Engineer: A tyrosine sits in a loop of the target, just ahead of a helix bearing glutamates and leucines. What protein is this?

Analyst: It is 7,8-dihydroneopterin aldolase from a Chitinophagales bacterium. Every structure and outcome here is a computed prediction, with no experimental measurement behind it.

Engineer: The target sequence is MIIALEGMIFHARIGYYDEEQLLRNKIEVSVEVTIDSNVKEPMDDIDTTINYENVYELIKNIVSEPSKLIESLVKKIILQIASGYPSAKSIKVRVAKINPPLSGQVERVWVKEEWVQGV

The starting design, a 71-residue minibinder, is QRFEELARKFERLMRYLRNALENGYPPDMIRLARRMLRKVLRELRREARKSHHRRRDERRIRRYAAAFAAA

Folding the sequences together gives this model.
Amino acid sequence: MIIALEGMIFHARIGYYDEEQLLRNKIEVSVEVTIDSNVKEPMDDIDTTINYENVYELIKNIVSEPSKLIESLVKKIILQIASGYPSAKSIKVRVAKINPPLSGQVERVWVKEEWVQGV
Amino acid sequence: QRFEELARKFERLMRYLRNALENGYPPDMIRLARRMLRKVLRELRREARKSHHRRRDERRIRRYAAAFAAA
């Protein structure tokens, strides 16, 4: 079973330059978490799955801290989800800067990483 | 050197300000970017007084100030 939060929008302090540690840039975060599911005994209980509200709040807290590199933010999100959800078989995270202030017009710059349990 | 570092910082902040204005960023971020740009302009003027290329550097600062005022 895959649980996904797609298109989460934040204004984060993310960037290499010192001014970017005070200014906030618009970012988009998307996450997919893969878990085992018991199809034989379907249960209508939030405790039998990953609570996506808790995943959102975890990501919000991570993003509230400054980062220099998008790659570091991606790795922090992966590590915290893996730590908080030991049942996760894999975690995919993408972080994008929306309309980054480059010299030309670019819609987004992103980094994506996949983590697989036991690899 | 120091003047060129400040000039590049000004250019990055101007790109940020234009993007923030075009994309409806929160007003507190627009105000912060404007404050930082004003500070960098003051620093550029201070560095230009020390410069071996004072007239060239002052012309560049006038161009920057005009761009900021227009934003």

How do they meet?

Analyst: The binder's first helix runs past the target's Y17, E19 and L23 and the loop around P101. Its second helix lies against the target's L22, L23 and R24. Each trial edits the template, the best design so far.

Engineer: The first trial changes Y to M at position 16, in the first helix, and Y to M at position 25, in the following loop. What happens?

Analyst: Predicted binding is stronger, and this becomes the template. The binder's Y16 touches the target's L23 and hydrogen bonds to the R24 backbone, whereas M16 nestles among E19, E20, L23 and P101. Binder position 25 trades a hydrogen bond to the target's K26 backbone for contact with H11. Flexible methionine may fit these surfaces better, even though the binder's D28 loses its salt bridge to the target's R24. Neither edit can take the credit alone.

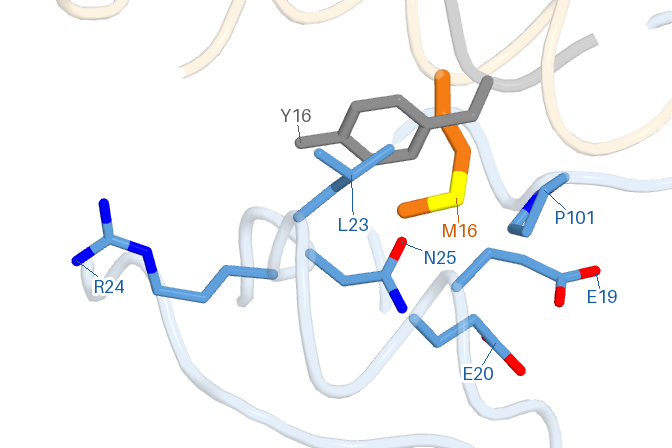
Y to M at binder position 16, with the old side chain gray, the new one orange, and target residues including E19, L23 and P101 blue. Only one of the repeated predictions is pictured each time, with dashes for its possible hydrogen bonds; the text follows the consensus of the predictions, so the two can differ.

Engineer: What about E to Q at position 22 with L to Y at position 32?

Analyst: That scores far below the template, and no reliable complex emerges. The binder's E22 only grazes the target's N99, while L32, in the second helix, rests on the target's L23. A bulky tyrosine might spoil that leucine pairing, but the edits are not separated.

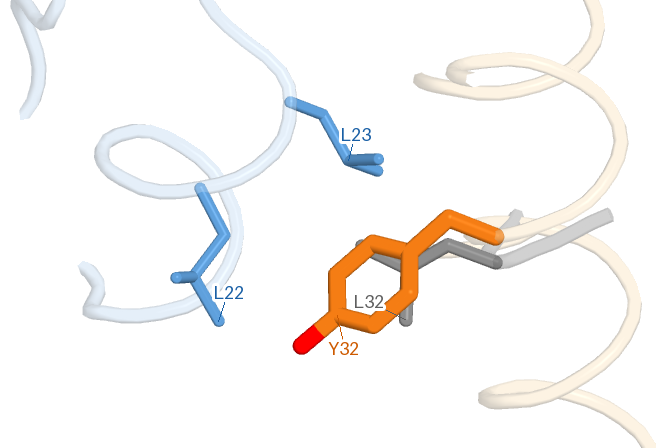
L to Y at binder position 32, near target L22 and L23.

Engineer: Next come R to Q at position 8 and R to Q at position 12, both in the first helix.

Analyst: Predicted binding is much weaker, with the binder's placement uncertain. Its R8 has no steady partner, but R12 lies against the target's Y17 and P101 and forms a salt bridge with E19. Shorter, neutral glutamine cannot supply that charge pairing, which is a plausible cause, though both arginines go together.

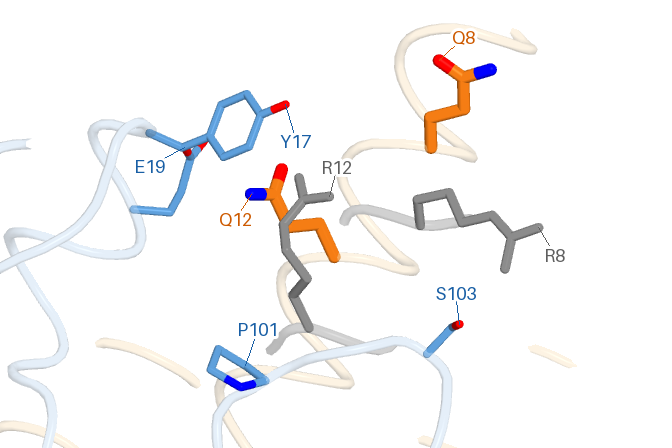
R to Q at binder positions 8 and 12, with target Y17, E19, P101 and S103.

Engineer: And K to L at position 9 plus E to N at position 11?

Analyst: The design falls far below the template and has no dependable pose. The binder's K9 just brushes the target's E19, and E11 makes no lasting contact, so contacts explain little. Losing a positive charge near E19 could matter, as could asparagine's poor fit to helices.

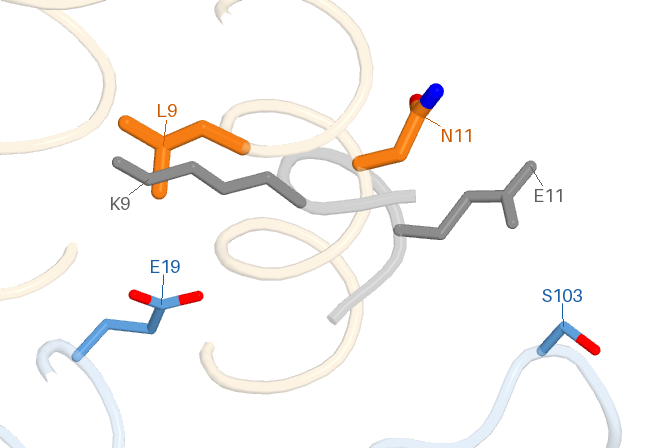
K to L at binder position 9 and E to N at position 11, with target E19 and S103.

Engineer: How do R to K at position 15 and A to M at position 33 fare?

Analyst: Much weaker binding is predicted, without a trustworthy arrangement of the chains. In the template, the binder's R15 leans on the target's P101 and hydrogen bonds to Q105 and the G104 backbone. Lysine keeps the charge but lacks arginine's broad, branched tip. The binder's A33 sits against the target's L23, where methionine may be too large. Either edit could be responsible.

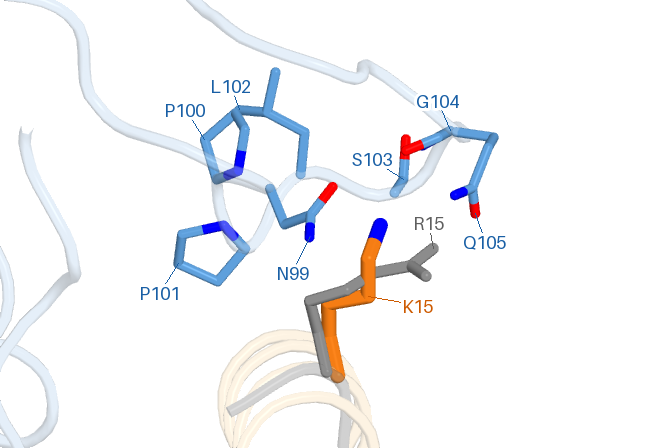
R to K at binder position 15, beside the target stretch from N99 to Q105.

Engineer: Take N to S at position 23, late in the first helix, with A to S at position 33.

Analyst: This scores below the template. The binder's N23 rests against the target's H11, while the shorter serine hardly reaches H11 or K26. The binder's S33 still meets the target's L23, but brings a polar hydroxyl to a greasy surface. Both may cost something.

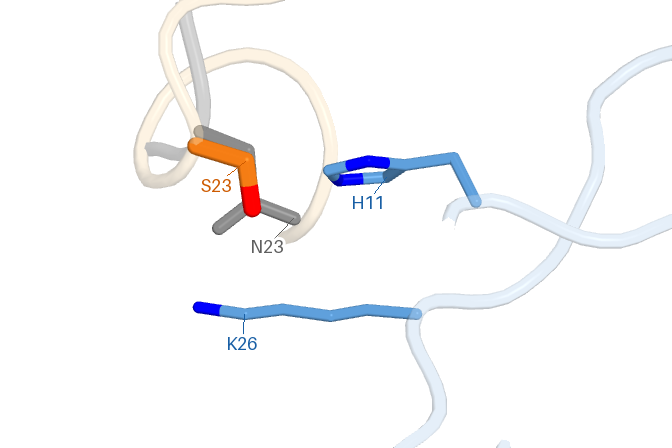
N to S at binder position 23, near target H11 and K26.

Engineer: What does R to E at position 8 do alone?

Analyst: It makes predicted binding weaker. Neither side chain holds a steady contact with the target. Elsewhere, the binder's N23 leaves the target's H11, while R15 adds contact with L102 and S103. The reversed charge may be unwelcome near the target's glutamates, but direct contacts do not account for the result.

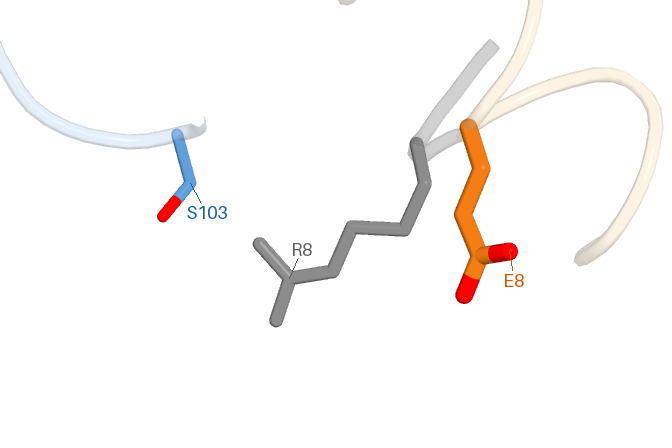
R to E at binder position 8, with target S103.

Engineer: And N to Y at position 23?

Analyst: That scores above the template and replaces it. The binder's asparagine touches only the target's H11. Tyrosine keeps that contact, lies against K26 and hydrogen bonds to N99. The gain belongs to this single edit, probably because the ring covers the target's strand surface while the hydroxyl reaches a polar partner.

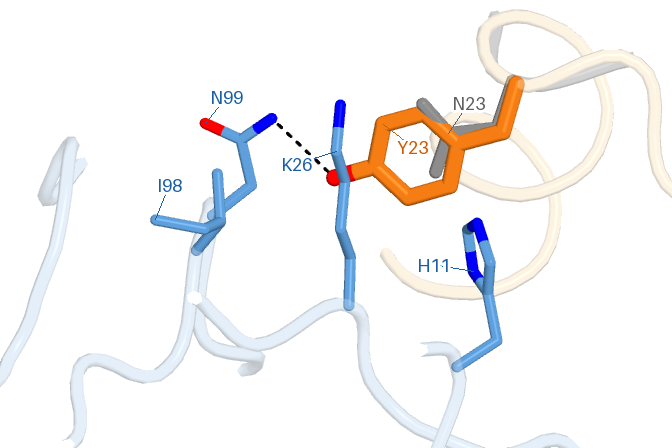
N to Y at binder position 23, among target H11, K26, I98 and N99.

Engineer: Now the trial is K to P at position 9 with N to Q at position 19.

Analyst: Predicted binding is far weaker, and the pose is unresolved. The binder's K9 only skims the target's E19, but proline tends to disrupt a helix. The binder's N19 hydrogen bonds to the target's N99 backbone, and the longer glutamine might overshoot. Their effects cannot be told apart.

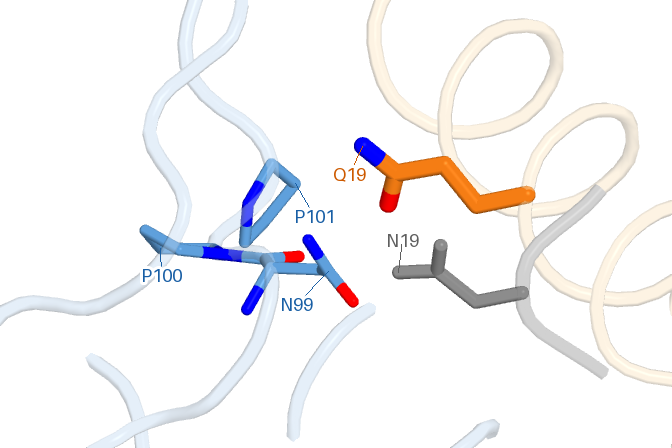
N to Q at binder position 19, beside target N99, P100 and P101.

Engineer: What comes of M to W at position 16?

Analyst: It lands far below the template. Tryptophan retains the target's L23 and P101 and adds hydrogen bonds to N25 and the R24 backbone, but gives up methionine's contact with E19 and E20. The binder's R12 also loses the target's P101, and its Y23 loses H11. The rigid ring seems to shift the interface, and new hydrogen bonds do not make up for it.

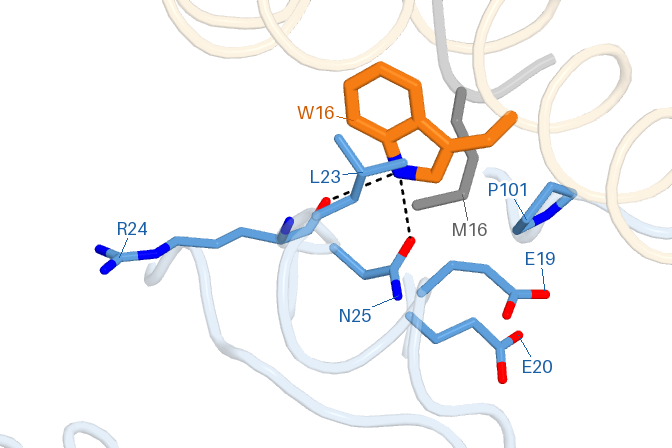
M to W at binder position 16, with target E19, E20, L23, R24, N25 and P101.

Engineer: Suppose it is M to F at position 16, with E to Q at position 22.

Analyst: The prediction is much weaker binding, with no convincing pose. Phenylalanine may fit poorly where the binder's M16 lies between the target's helix and P101, as tryptophan appears to. However, the edit at binder position 22, on the fringe by the target's N99, also appears in an earlier trial that loses its pose, so it remains a suspect.

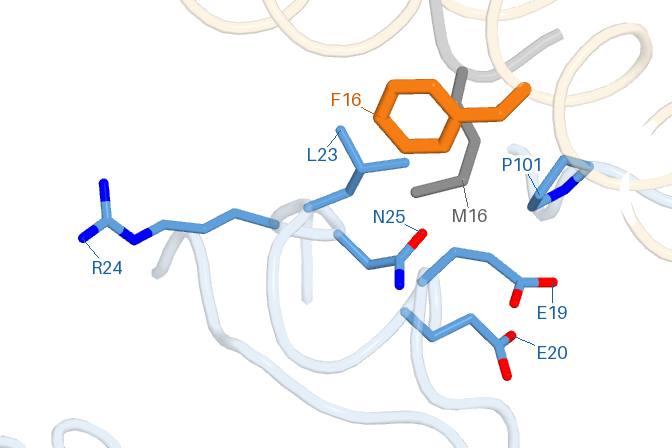
M to F at binder position 16, near target E19, E20, L23 and P101.

Engineer: How about R to H at position 12?

Analyst: The score is far below the template's. Histidine still touches the target's Y17 and P101 and adds E20, but a hydrogen bond replaces the salt bridge to E19. The binder's R8 pairs with E19 instead, while its Y23 loses contact with H11 and K26. This suggests that position 12 needs arginine's reach and charge, and that a substitute bridge from nearby is not enough.

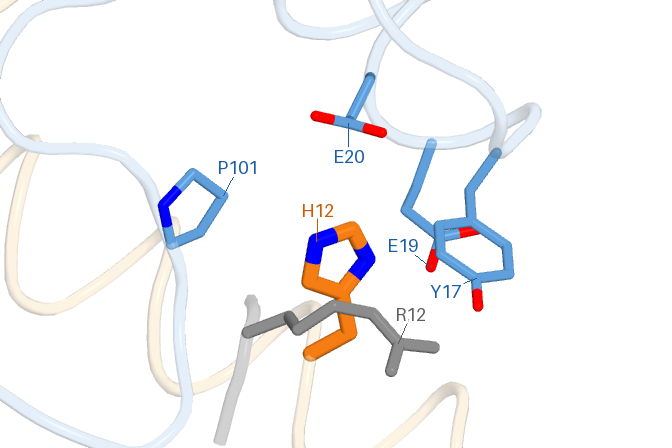
R to H at binder position 12, with target Y17, E19, E20 and P101.

Engineer: Consider R to Y at position 15 and M to K at position 29, in the second helix.

Analyst: Binding is predicted to be far weaker. The binder's Y15 lies along the target's N99, P100 and P101, without arginine's hydrogen bonds to the L102 and G104 backbone. The binder's M29 rests on the target's L23 and R24, whereas lysine puts a positive charge beside that arginine. The binder's N19 also loses its bond to N99. Lost hydrogen bonds and repulsion could both contribute.

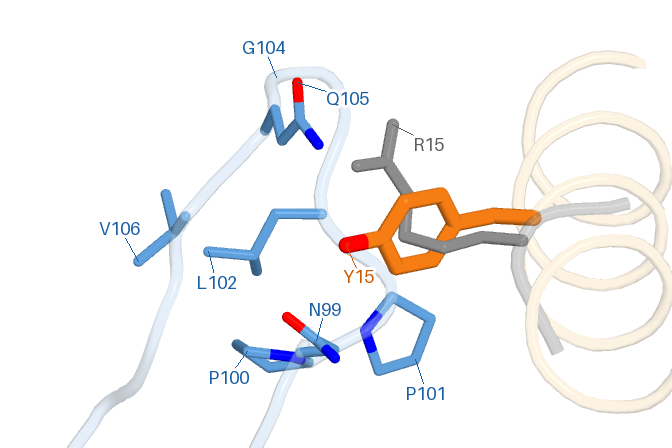
R to Y at binder position 15, along the target stretch from N99 to V106.

Engineer: What follows from Y to L at position 23?

Analyst: It scores far below the template. Leucine scarcely meets the target's K26, and it loses tyrosine's contact with H11 and hydrogen bond to N99. A hydrophobic side chain alone seems insufficient without the ring's reach and polar tip.

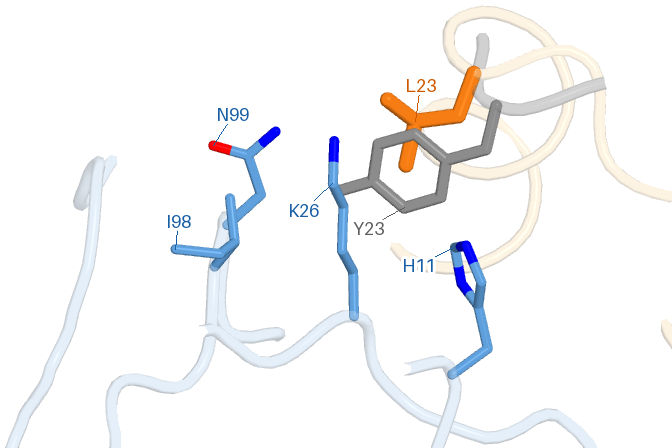
Y to L at binder position 23, near target H11, K26, I98 and N99.

Engineer: And Y to Q at position 23, together with M to K at position 36?

Analyst: Predicted binding is again much weaker. The binder's Q23 hydrogen bonds to the target's H11 and touches K26, but misses N99. In the second helix, the binder's M36 covers the target's E19, L22 and L23, while lysine keeps only L22. Both edits appear to reduce coverage, in unknown shares.

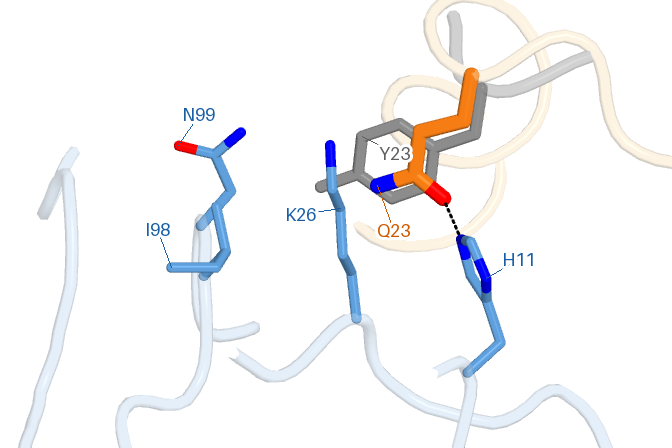
Y to Q at binder position 23, with target H11, K26, I98 and N99.

Engineer: What about L to V at position 13 and M to L at position 29?

Analyst: The pair scores above the template and is carried forward. The binder's V13 touches the target's E19, just as leucine does. Its L29 only grazes the target's L22 and L23, giving up methionine's closer contact with L23 and R24, and its M36 loses L22. These contacts do not explain the gain, and neither edit is tested alone.

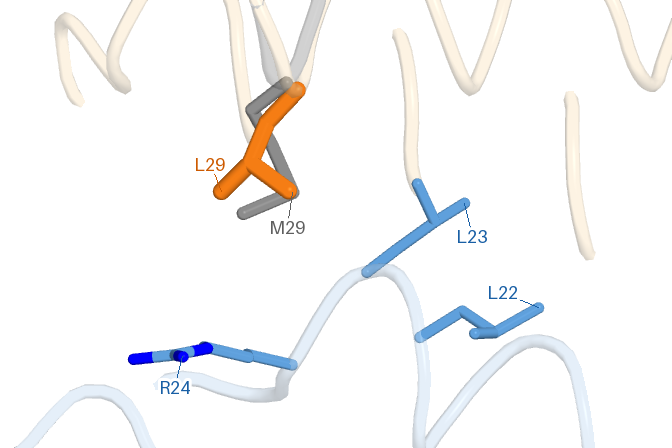
M to L at binder position 29, near target L22, L23 and R24.

Engineer: Which design is best overall?

Analyst: That one, with V13, M16, Y23, M25 and L29. It scores far above the start, and its interface is predicted with confidence. Its sequence is QRFEELARKFERVMRMLRNALEYGMPPDLIRLARRMLRKVLRELRREARKSHHRRRDERRIRRYAAAFAAA

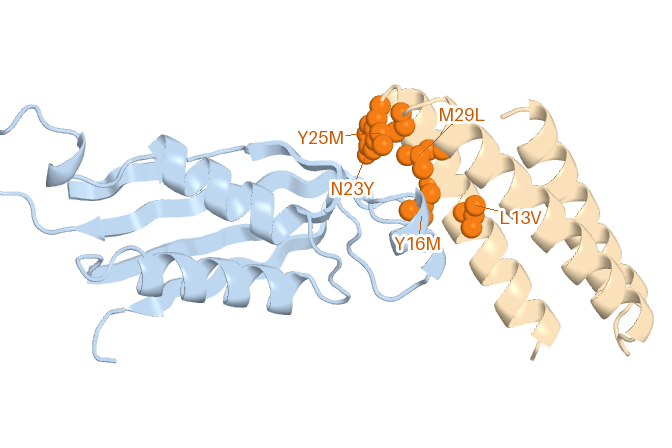
The whole final complex, with the target pale blue, the binder pale orange, and side chains that differ from the start as orange spheres.

Engineer: So what does this target want from a binder?

Analyst: The predictions favor arginine at binder position 12, pairing with the target's E19, flexible methionine at 16, between the target's helix and P101, and tyrosine at 23, spanning H11, K26 and N99. Single edits support these choices most directly.

With less certainty, they favor keeping the binder's R15 and N19 for hydrogen bonds around the target's P101 loop, M25 against H11, and nonpolar L32, A33 and M36 around the target's L23. They disfavor tryptophan and perhaps other rings at binder position 16, histidine at 12, leucine at 23 and glutamate at 8. Paired edits also caution against proline in the first helix and a positive charge facing the target's R24.